# Fitting an antibody to a Cro/CI family regulator

A glutamine on a loop of the target, a putative transcriptional regulator of the Cro/CI family, reaches between the VH and VL domains of an antibody Fv. Around it lie charged helical residues and small nonpolar patches. The structures and binding effects described here, however plausible, are computed predictions rather than measurements.

Target sequence: MGKSGARIDLFKKGENMNRLKGLRESKNLTVMQFIEEIRQIAPTMTATQWIAYERRGIVGYNDNFWQMIADFFHVDLGYLYGFQPEPVIRDLYAEIEFLRDENRRLTNELLEVLNE

Starting design: VH: EVQLQESGPSLVKPSQTLSLTCSVTGDSVADGFWSWIRKFPGNKLEYMGYILNPRNTNYHPSLKSRISITRDTSKNQYYLQLNSVTTEDTATYYCARGNLQYWGQGTSVTVSS VL: DIVLTQSPATLSVTPGDSVSLSCRASQSVEEPLHWYQQKSHESPRLLIKYASESLSGIPSRFSGSGSGTDFTLSINSVETEDFGMYFCQQTLQRPKTFGGGTKLEIK

Co-folded model of the target and the binder:
């Protein structure tokens, strides 16, 4: 009884299965400004198309495209799709990879200085 | 407003690595797409690539084996590294915001013995 | 790669003339076709985006038209500050490509 009702309540109470409008507005972007920001990955996106995603949710989970949108907003894909209740992560994986690369670069520079 | 400024060497020897810095004010390099473009002698423009974050970069296919675009968010800078340069890499290099509305002034790089 | 062919390569005009610059794509680029101006010793400046969309701060004498493979930048009543290079760019497909440019010069 309760498990079935709880799942139904979750779907009924969810405004949408995605977080797109909230994320865009948290960056203080109008739809048109957001479209300009994502031209690199969505050169043919229109304001009408994007508003449709914000109102009706993400359709056809194209993970490649939506991963790039998640990266733009600094959230994981699960949060973007509405599978997670809170943004678990800024893009910590990307920061870890950056720090690894920077450490490698600095190590190489030190070795160059030592081998003068 | 967003301002970008390129810096780096004006002369690089063949087979060395070209390293350029773009210093950004008025926006954070942690947000959005940040690009490198170059202009060859003869006015030919080439879109080299962008960085969105360290895990999400995109490079021109002809450069993919020797290009790297990185960033340092604490300095608000992003970088171009182009390995194994030849005289054909002689160009003016521009950094630009991803929608190409804001450009740096450009820096001339000559690859010569 | 999508090749953009701009014509003419050079266009000599007197201030006050109205001119049209052509950009032809090797295959359809739909609407993501943009126009840039580059004056001597300056960076490129975006004039027109998506074939025909105007931008704030760009004089109204600049306009764009076309779709698919044939695009035109029009300058109504050229002013002395308009001389320089003009480039088209497509952003529909990777790699993003630029045209070879048209030089607008004083007659």
């Amino acid at each position: 009884m309760g498990k079935s009702g709880a799942r139904i309540d979750l779907f009924k109470k969810g405004e949408n299965m995605n977080r797109l409008k909230g994320l865009r507005e948290s960056k203080n972007l109008t739809v048109m400004q957001f479209i300009e920001e994502i031209r690199q990955i969505a050169p043919t996106m229109t304001a009408t198309q994007w508003i449709a995603y914000e109102r009706r949710g993400i359709v056809g989970y194209n993970d490649n495209f939506w991963q790039m949108i998640a990266d733009f907003f600094h959230v994981d894909l699960g949060y973007l799709y509405g599978f997670q209740p809170e943004p678990v992560i800024r893009d910590l994986y990307a920061e870890i990879e950056f720090l690894r690369d920077e450490n490698r670069r600095l190590t190489n520079e030190l070795l160059e200085v030592l081998n003068e | 407003e967003v301002q970008l400024q390129e810096s780096g060497p004006s002369l690089v020897k063949p087979s060395q690595t070209l390293s350029l810095t773009c210093s950004v004010t008025g926006d954070s390099v942690a947000d959005g797409f940040w690009s490198w473009i170059r202009k060859f002698p003869g006015n030919k423009l080439e879109y080299m690539g962008y960085i969105l974050n360290p895990r999400n970069t995109n490079y021109h296919p002809s450069l993919k084996s020797r290009i790297s675009i990185t960033r340092d968010t604490s300095k608000n800078q992003y970088y171009l590294q182009l390995n194994s340069v030849t005289t054909e890499d002689t160009a003016t290099y521009y950094c630009a915001r991803g929608n190409l509305q804001y450009w740096g002034q450009g820096t001339s790089v000559t690859v010569s013995s | 790669d999508i090749v953009l062919t701009q014509s003419p390569a050079t266009l000599s005009v007197t201030p006050g003339d109205s001119v049209s610059l052509s950009c032809r794509a090797s295959q359809s680029v739909e609407e993501p076709l943009h126009w840039y101006q580059q004056k001597s010793h300056e960076s490129p400046r975006l004039l027109i985006k998506y074939a025909s969309e105007s931008l704030s701060g760009i004089p109204s004498r600049f306009s764009g038209s076309g779709s698919g493979t044939d695009f035109t930048l029009s300058i109504n009543s050229v002013e002395t500050e308009d001389f320089g290079m003009y480039f088209c760019q497509q952003t529909l497909q990777r790699p993003k490509t630029f045209g070879g440019g048209t030089k607008l010069e004083i007659k």

Numbering is sequential along each chain, with no antibody scheme. Binder residues carry VH or VL, and unprefixed residues belong to the target.

That glutamine, Q40, starts out hydrogen-bonded to VH Y47, VL K96 and the backbone of VH G98. Around it, VH R97 pairs with E37, VL K49 with E36, and VH D31 with K27. Each design applies its swaps to the current lead, the best sequence so far.

## VH A30->R and VL P32->V

Is this pair likely to harm binding? No, it is likely beneficial, and it becomes the current lead.

In CDR-H1, VH A30 hydrogen-bonds to H74 through its backbone, whereas the longer arginine rests against that histidine. In CDR-L1, VL P32 lies against P43 and T44, which valine only grazes. The arginine's added surface may help, but neither swap is tested alone.

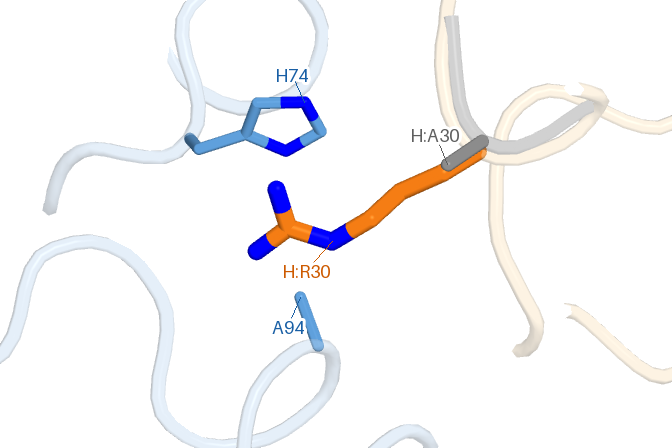
VH A30->R near H74 and A94, with the old side chain gray, the new one orange and target residues blue. Here and below, any dashes link polar atoms that lie close in one sampled model; only those that persist from model to model count as bonds in the text.

## VH R55->L and VH N56->W

Could these swaps weaken the interaction? Yes, they likely weaken it greatly.

In the current lead's CDR-H2, VH R55 leans on Y93 and VH N56 hydrogen-bonds to D71. The variant has no reliable placement on the target. A bulky tryptophan may suit the acidic D71 poorly, though the leucine could share the blame.

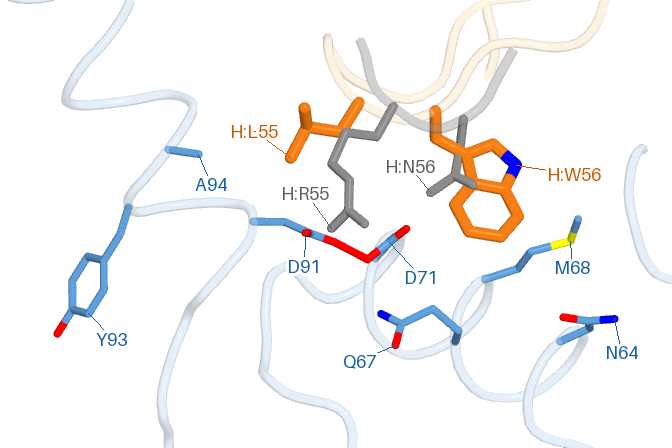
VH R55->L and VH N56->W, with target residues including M68, D71, D91 and Y93.

## VL Y50->W

True or false: relative to the current lead, this swap is predicted to favor binding. False; it should strongly disfavor it.

VL Y50, in CDR-L2, nestles against R39 and P43, hydrogen-bonding to R39 and the P43 backbone. With tryptophan, no dependable complex emerges. The larger ring lacks a hydroxyl, so aromatic character alone seems insufficient here.

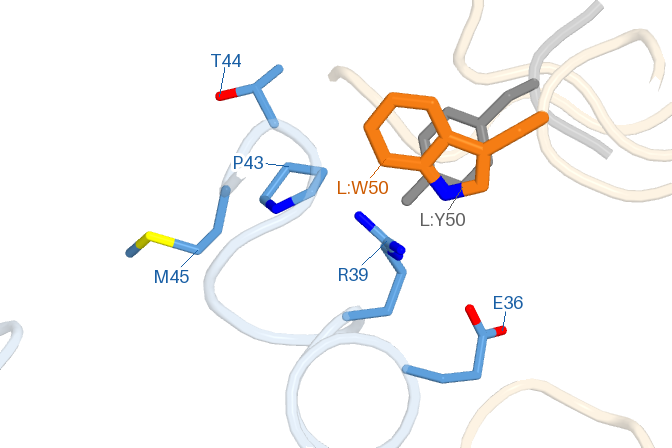
VL Y50->W beside E36, R39, P43, T44 and M45.

## VH D31->Y and VH R55->Y

Do these tyrosines raise predicted binding? They don't; they lower it sharply.

VH D31, in CDR-H1, makes a salt bridge with K27 and a hydrogen bond to H74, while VH R55 contacts Y93. The variant's position is uncertain. Losing the negative charge opposite K27 is a plausible cost, but it cannot be separated from the other swap.

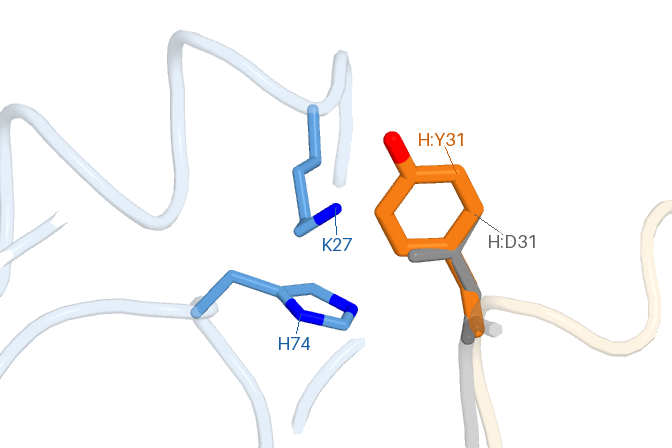
VH D31->Y beside K27 and H74.

## VH N53->S

Would you expect a better binder, a worse one, or an equivalent? A better one is predicted, and it becomes the current lead.

VH N53, in CDR-H2, only brushes D71. Serine hydrogen-bonds to it, perhaps because the shorter side chain places its donor at a better distance. Elsewhere, VL R94 gains a hydrogen bond to the Q40 backbone, while VH R71 loses contact with E97 and VH T73 with D101.

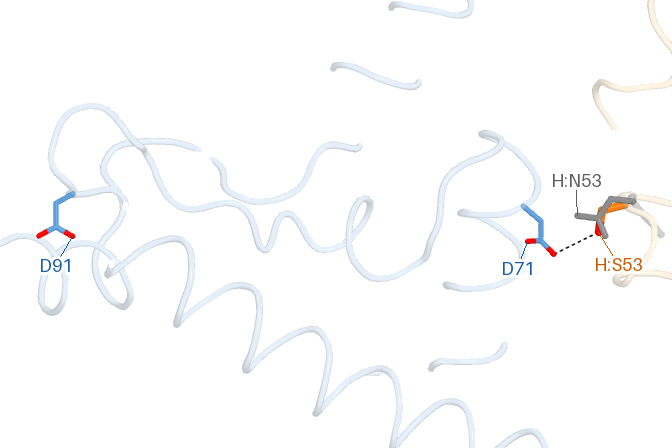
VH N53->S with D71 and D91.

## VH R30->T and VH N56->L

Are these swaps likely to be harmful to binding? Yes, likely very harmful.

VH R30 now hydrogen-bonds to H74 as well as lying against it, and VH N56 still bonds to D71. No convincing arrangement is found for the variant. Threonine has less reach and leucine's side chain cannot hydrogen-bond, so either could matter.

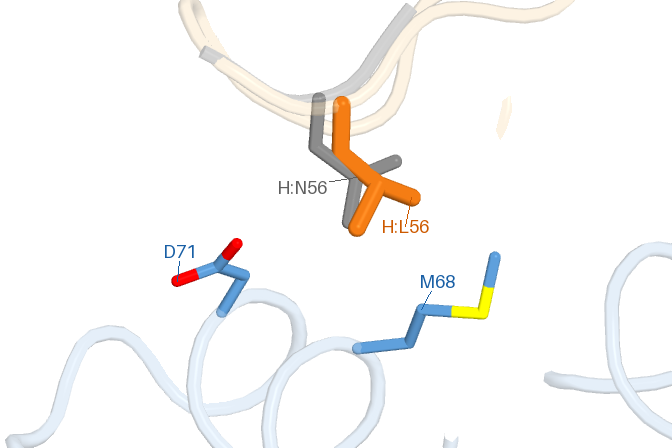
VH N56->L beside M68 and D71.

## VH R30->H and VL K96->L

Could this pair loosen the hold on the target? Yes, it likely weakens it severely.

The swaps replace the arginine at H74 and the CDR-L3 lysine that hydrogen-bonds to Q40. The new contacts cannot be modelled with confidence. Leucine offers Q40 no polar partner, a possible cause, although the histidine may contribute.

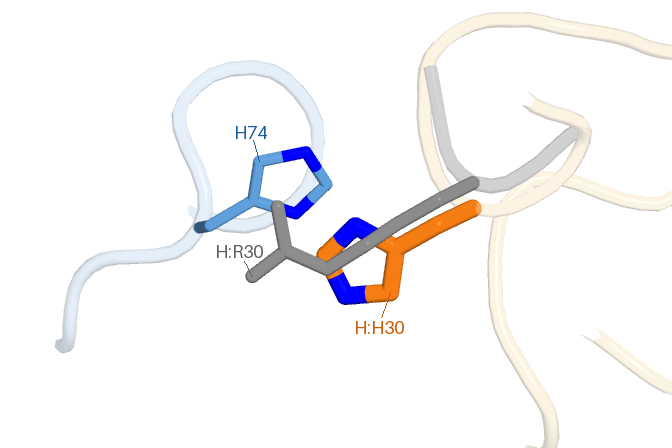
VH R30->H beside H74, with the designs superposed.

## VH R30->T and VL S52->T

True or false: these threonines should favor binding over the current lead. False; they are predicted to disfavor it.

VH T30 holds H74 only through its backbone, much as the original alanine does. The hydrogen bonds from VH D31 to H74 and from VL R94 to Q40 also disappear. VL position 52, in CDR-L2, makes no lasting contact with either side chain, so the lost arginine is the likelier cause, though it is not isolated.

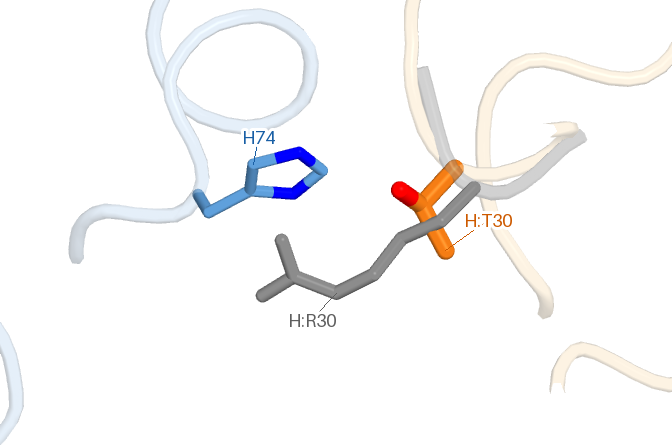
VH R30->T beside H74.

## VH S53->N and VL K96->L

Does this combination raise computed binding? It doesn't; it lowers it greatly.

The side chains that bond to D71 and Q40 are replaced, and the variant cannot be placed reliably. This sequence differs from the earlier lead carrying VH N53 only by VL K96->L. That points to the lysine as important, probably for its bond to Q40.

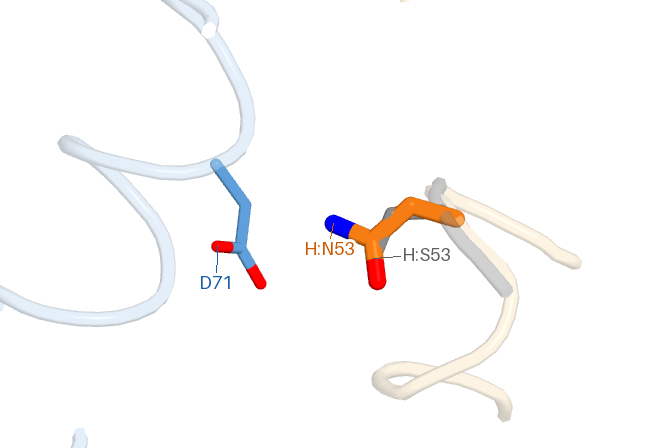
VH S53->N beside D71, with the designs superposed.

## VL R94->Q

Is this a better binder, a worse one, or an equivalent? It is predicted to be about equivalent, and the current lead stays.

VL R94, in CDR-L3, hydrogen-bonds to the Q40 backbone, while glutamine scarcely reaches that residue. The bond appears dispensable, a reminder that a visible contact need not add much.

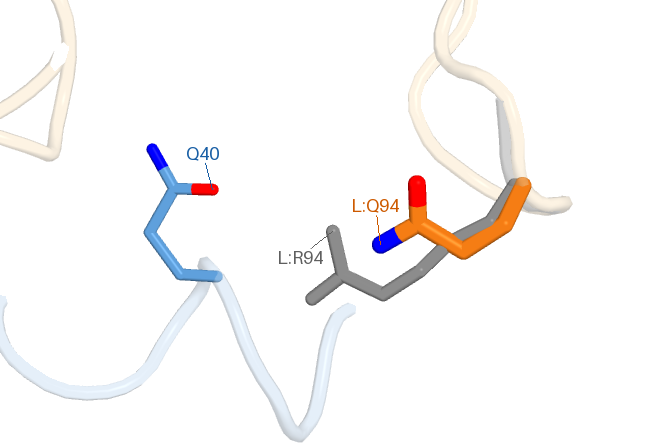
VL R94->Q beside Q40, with the designs superposed.

## VH R30->F and VH R97->M

Are these swaps likely to hurt binding? Yes, likely by a wide margin.

Phenylalanine still lies against H74 and bonds to it through the backbone. In CDR-H3, methionine gives up the salt bridge from VH R97 to E37 and finds no stable partner. The missing charge is a reasonable suspect, though both swaps may count.

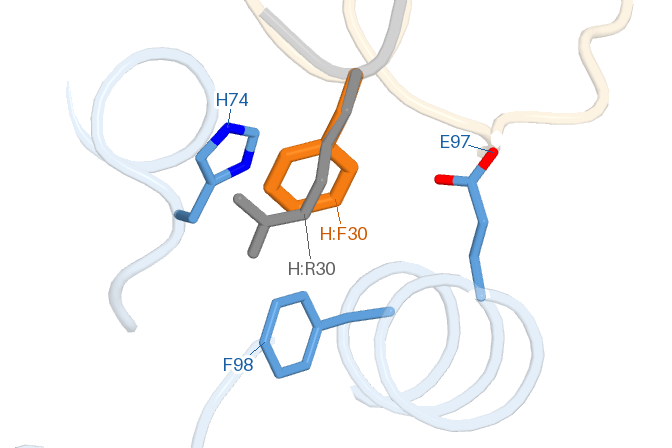
VH R30->F with H74, E97 and F98, with the designs superposed.

## VH R97->N

Could this swap alone weaken the interaction? Yes, it likely weakens it greatly.

Asparagine is short and neutral, so it cannot reproduce the salt bridge to E37, and no trustworthy complex results. Together with the methionine design, this suggests that the position needs a long, positively charged side chain.

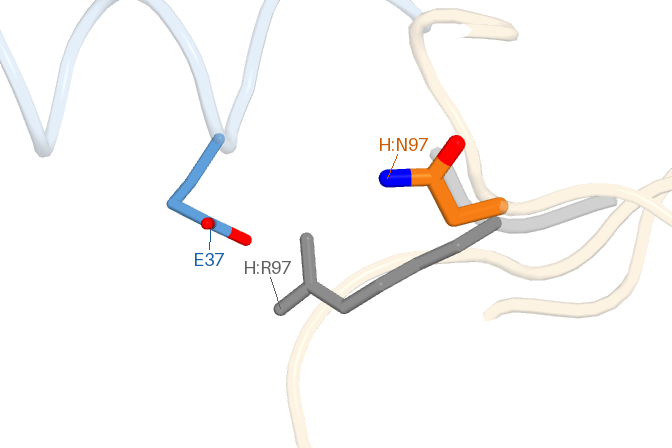
VH R97->N beside E37, with the designs superposed.

## VH F33->I and VH G98->W

True or false: this pair is expected to favor binding. False; it should disfavor it heavily.

VH F33, in CDR-H1, covers E37, Q40 and I41, while the backbone of VH G98, in CDR-H3, bonds to Q40. The variant's placement is unresolved. Isoleucine lacks the flat ring and tryptophan may crowd Q40, but their effects cannot be told apart.

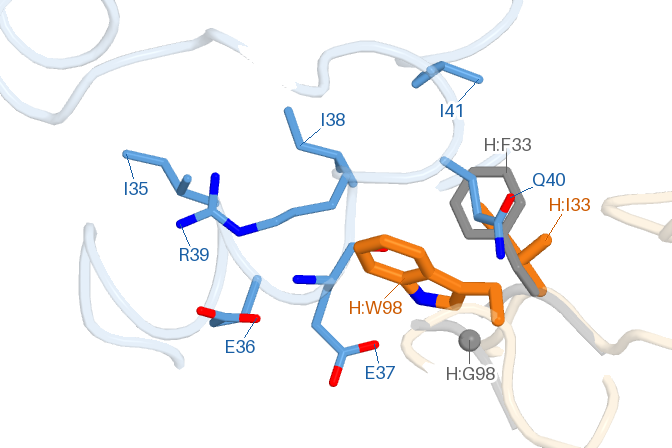
VH F33->I and VH G98->W along the stretch from I35 to I41, with the designs superposed.

## VL Y50->F and VL R94->Y

Do these swaps raise predicted binding? They don't; they lower it steeply.

Phenylalanine removes the hydroxyl of VL Y50, the residue that bonds to R39 and the P43 backbone. Tyrosine replaces the arginine bonded to Q40, and no clear binding arrangement survives. Since VL R94->Q is tolerated, suspicion falls on the hydroxyl, though a ring at VL position 94 could bring its own trouble.

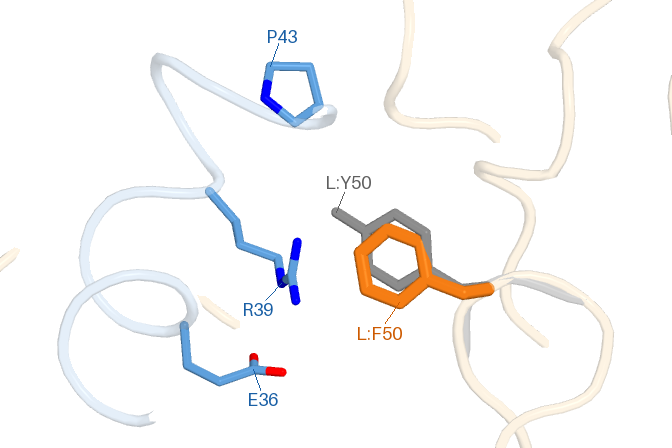
VL Y50->F with E36, R39 and P43, with the designs superposed.

## VH N56->S and VL E30->Q

Better binder, worse binder, or equivalent? The prediction is better, and this design becomes the current lead.

Serine keeps the asparagine's hydrogen bond to D71 and adds contact with M68. VH S53 also settles against D71, while VL R94 loses its bond to Q40. VL position 30, in CDR-L1, skims T44 before and after. A smaller polar residue may let CDR-H2 sit closer, but removing the VL charge could also contribute.

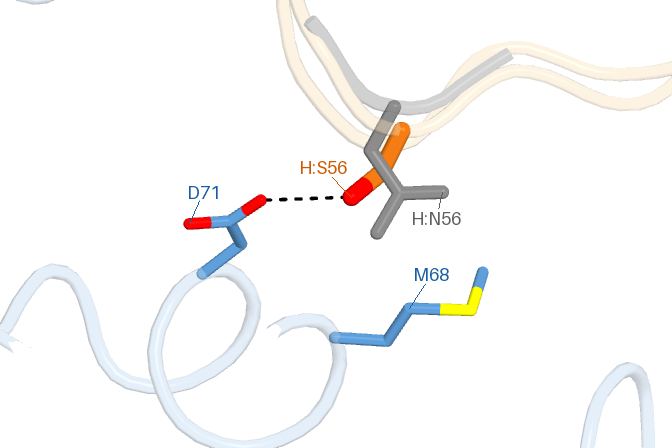
VH N56->S beside M68 and D71, with the designs superposed.

## VH T57->V and VL Y50->F

Is this pair likely to be harmful to binding? Yes, likely very harmful.

Phenylalanine stays against R39 but loses the tyrosine's packing and hydrogen bond at P43. In CDR-H2, valine drops the threonine's faint contact with R104. Elsewhere, VH R55 gains a hydrogen bond to Y93, and VH D72 approaches the similarly charged D101. The tyrosine hydroxyl again looks important, although VL Y50->F is never tested alone.

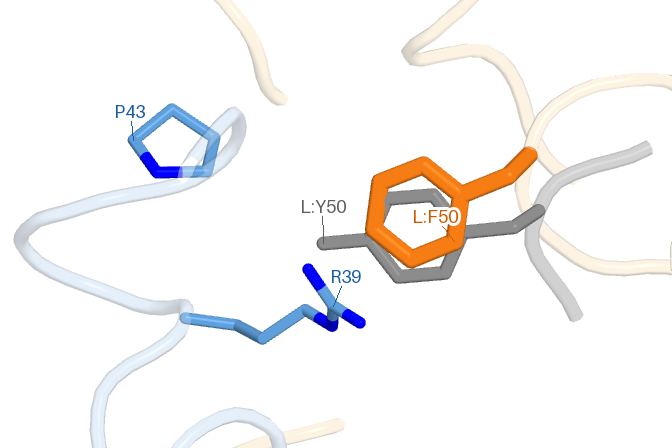
VL Y50->F beside R39 and P43.

## VL K49->Y

Could this framework swap weaken the interaction? Yes, it likely weakens it greatly.

VL K49 forms a salt bridge with E36, despite sitting near the positive R39. Tyrosine offers E36 only a hydrogen bond, and VH F33 loses contact with E37. The charge pair seems worth more than any relief from repulsion.

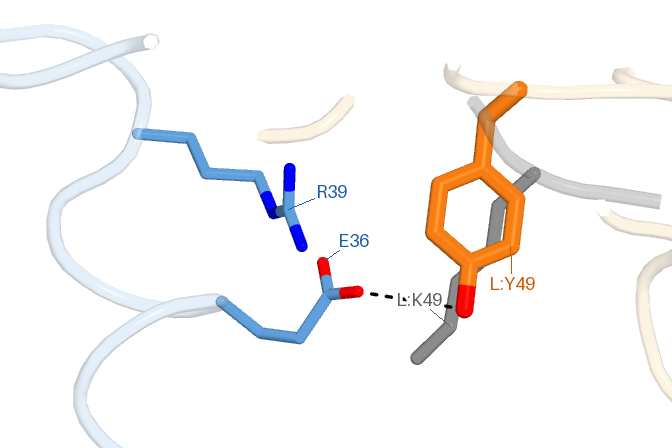
VL K49->Y beside E36 and R39.

## What this target wants from a binder

The best design overall carries VH A30->R, VH N53->S, VH N56->S, VL E30->Q and VL P32->V. Its predicted binding is far better than the starting design's, and its interface is modelled with moderate confidence.

Final design: VH: EVQLQESGPSLVKPSQTLSLTCSVTGDSVRDGFWSWIRKFPGNKLEYMGYILSPRSTNYHPSLKSRISITRDTSKNQYYLQLNSVTTEDTATYYCARGNLQYWGQGTSVTVSS VL: DIVLTQSPATLSVTPGDSVSLSCRASQSVQEVLHWYQQKSHESPRLLIKYASESLSGIPSRFSGSGSGTDFTLSINSVETEDFGMYFCQQTLQRPKTFGGGTKLEIK

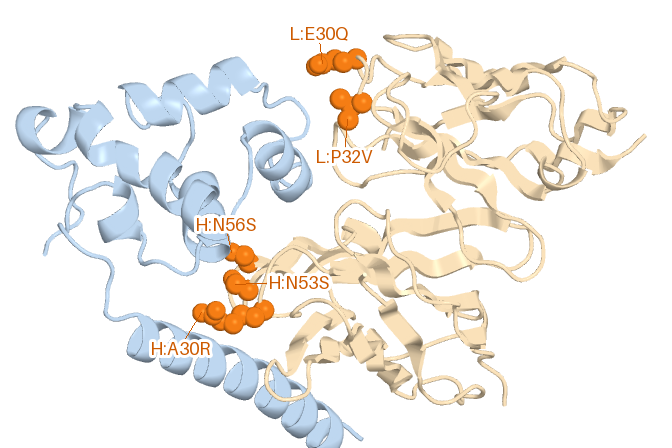
The whole final complex, with the target pale blue, the binder pale orange and side chains that differ from the start as orange spheres.

The predictions favor keeping Q40 enclosed, with hydrogen bonds from VL K96, VH Y47 and the VH G98 backbone, and with the rings of VH F33 and VH Y50 alongside. Next to it, they favor long positive side chains facing the acidic helix: VH R97 for E37 and VL K49 for E36. At R39 and P43 they favor VL Y50, apparently for both its ring and its hydroxyl.

Around D71, the preference is for small polar residues, with serine at VH positions 53 and 56. Around H74, it is for VH R30, which also pairs with E97 in the final model, and VH D31, which pairs with K27. CDR-H2 and the VH framework also meet the helix running from E97 to E112, though those contacts remain largely untested.

The predictions argue against neutralizing the partners of E36 and E37, putting leucine in place of VL K96, or exchanging VL Y50 for another aromatic. More tentatively, because the evidence comes from paired swaps, they argue against bulky nonpolar residues at VH positions 56 and 98.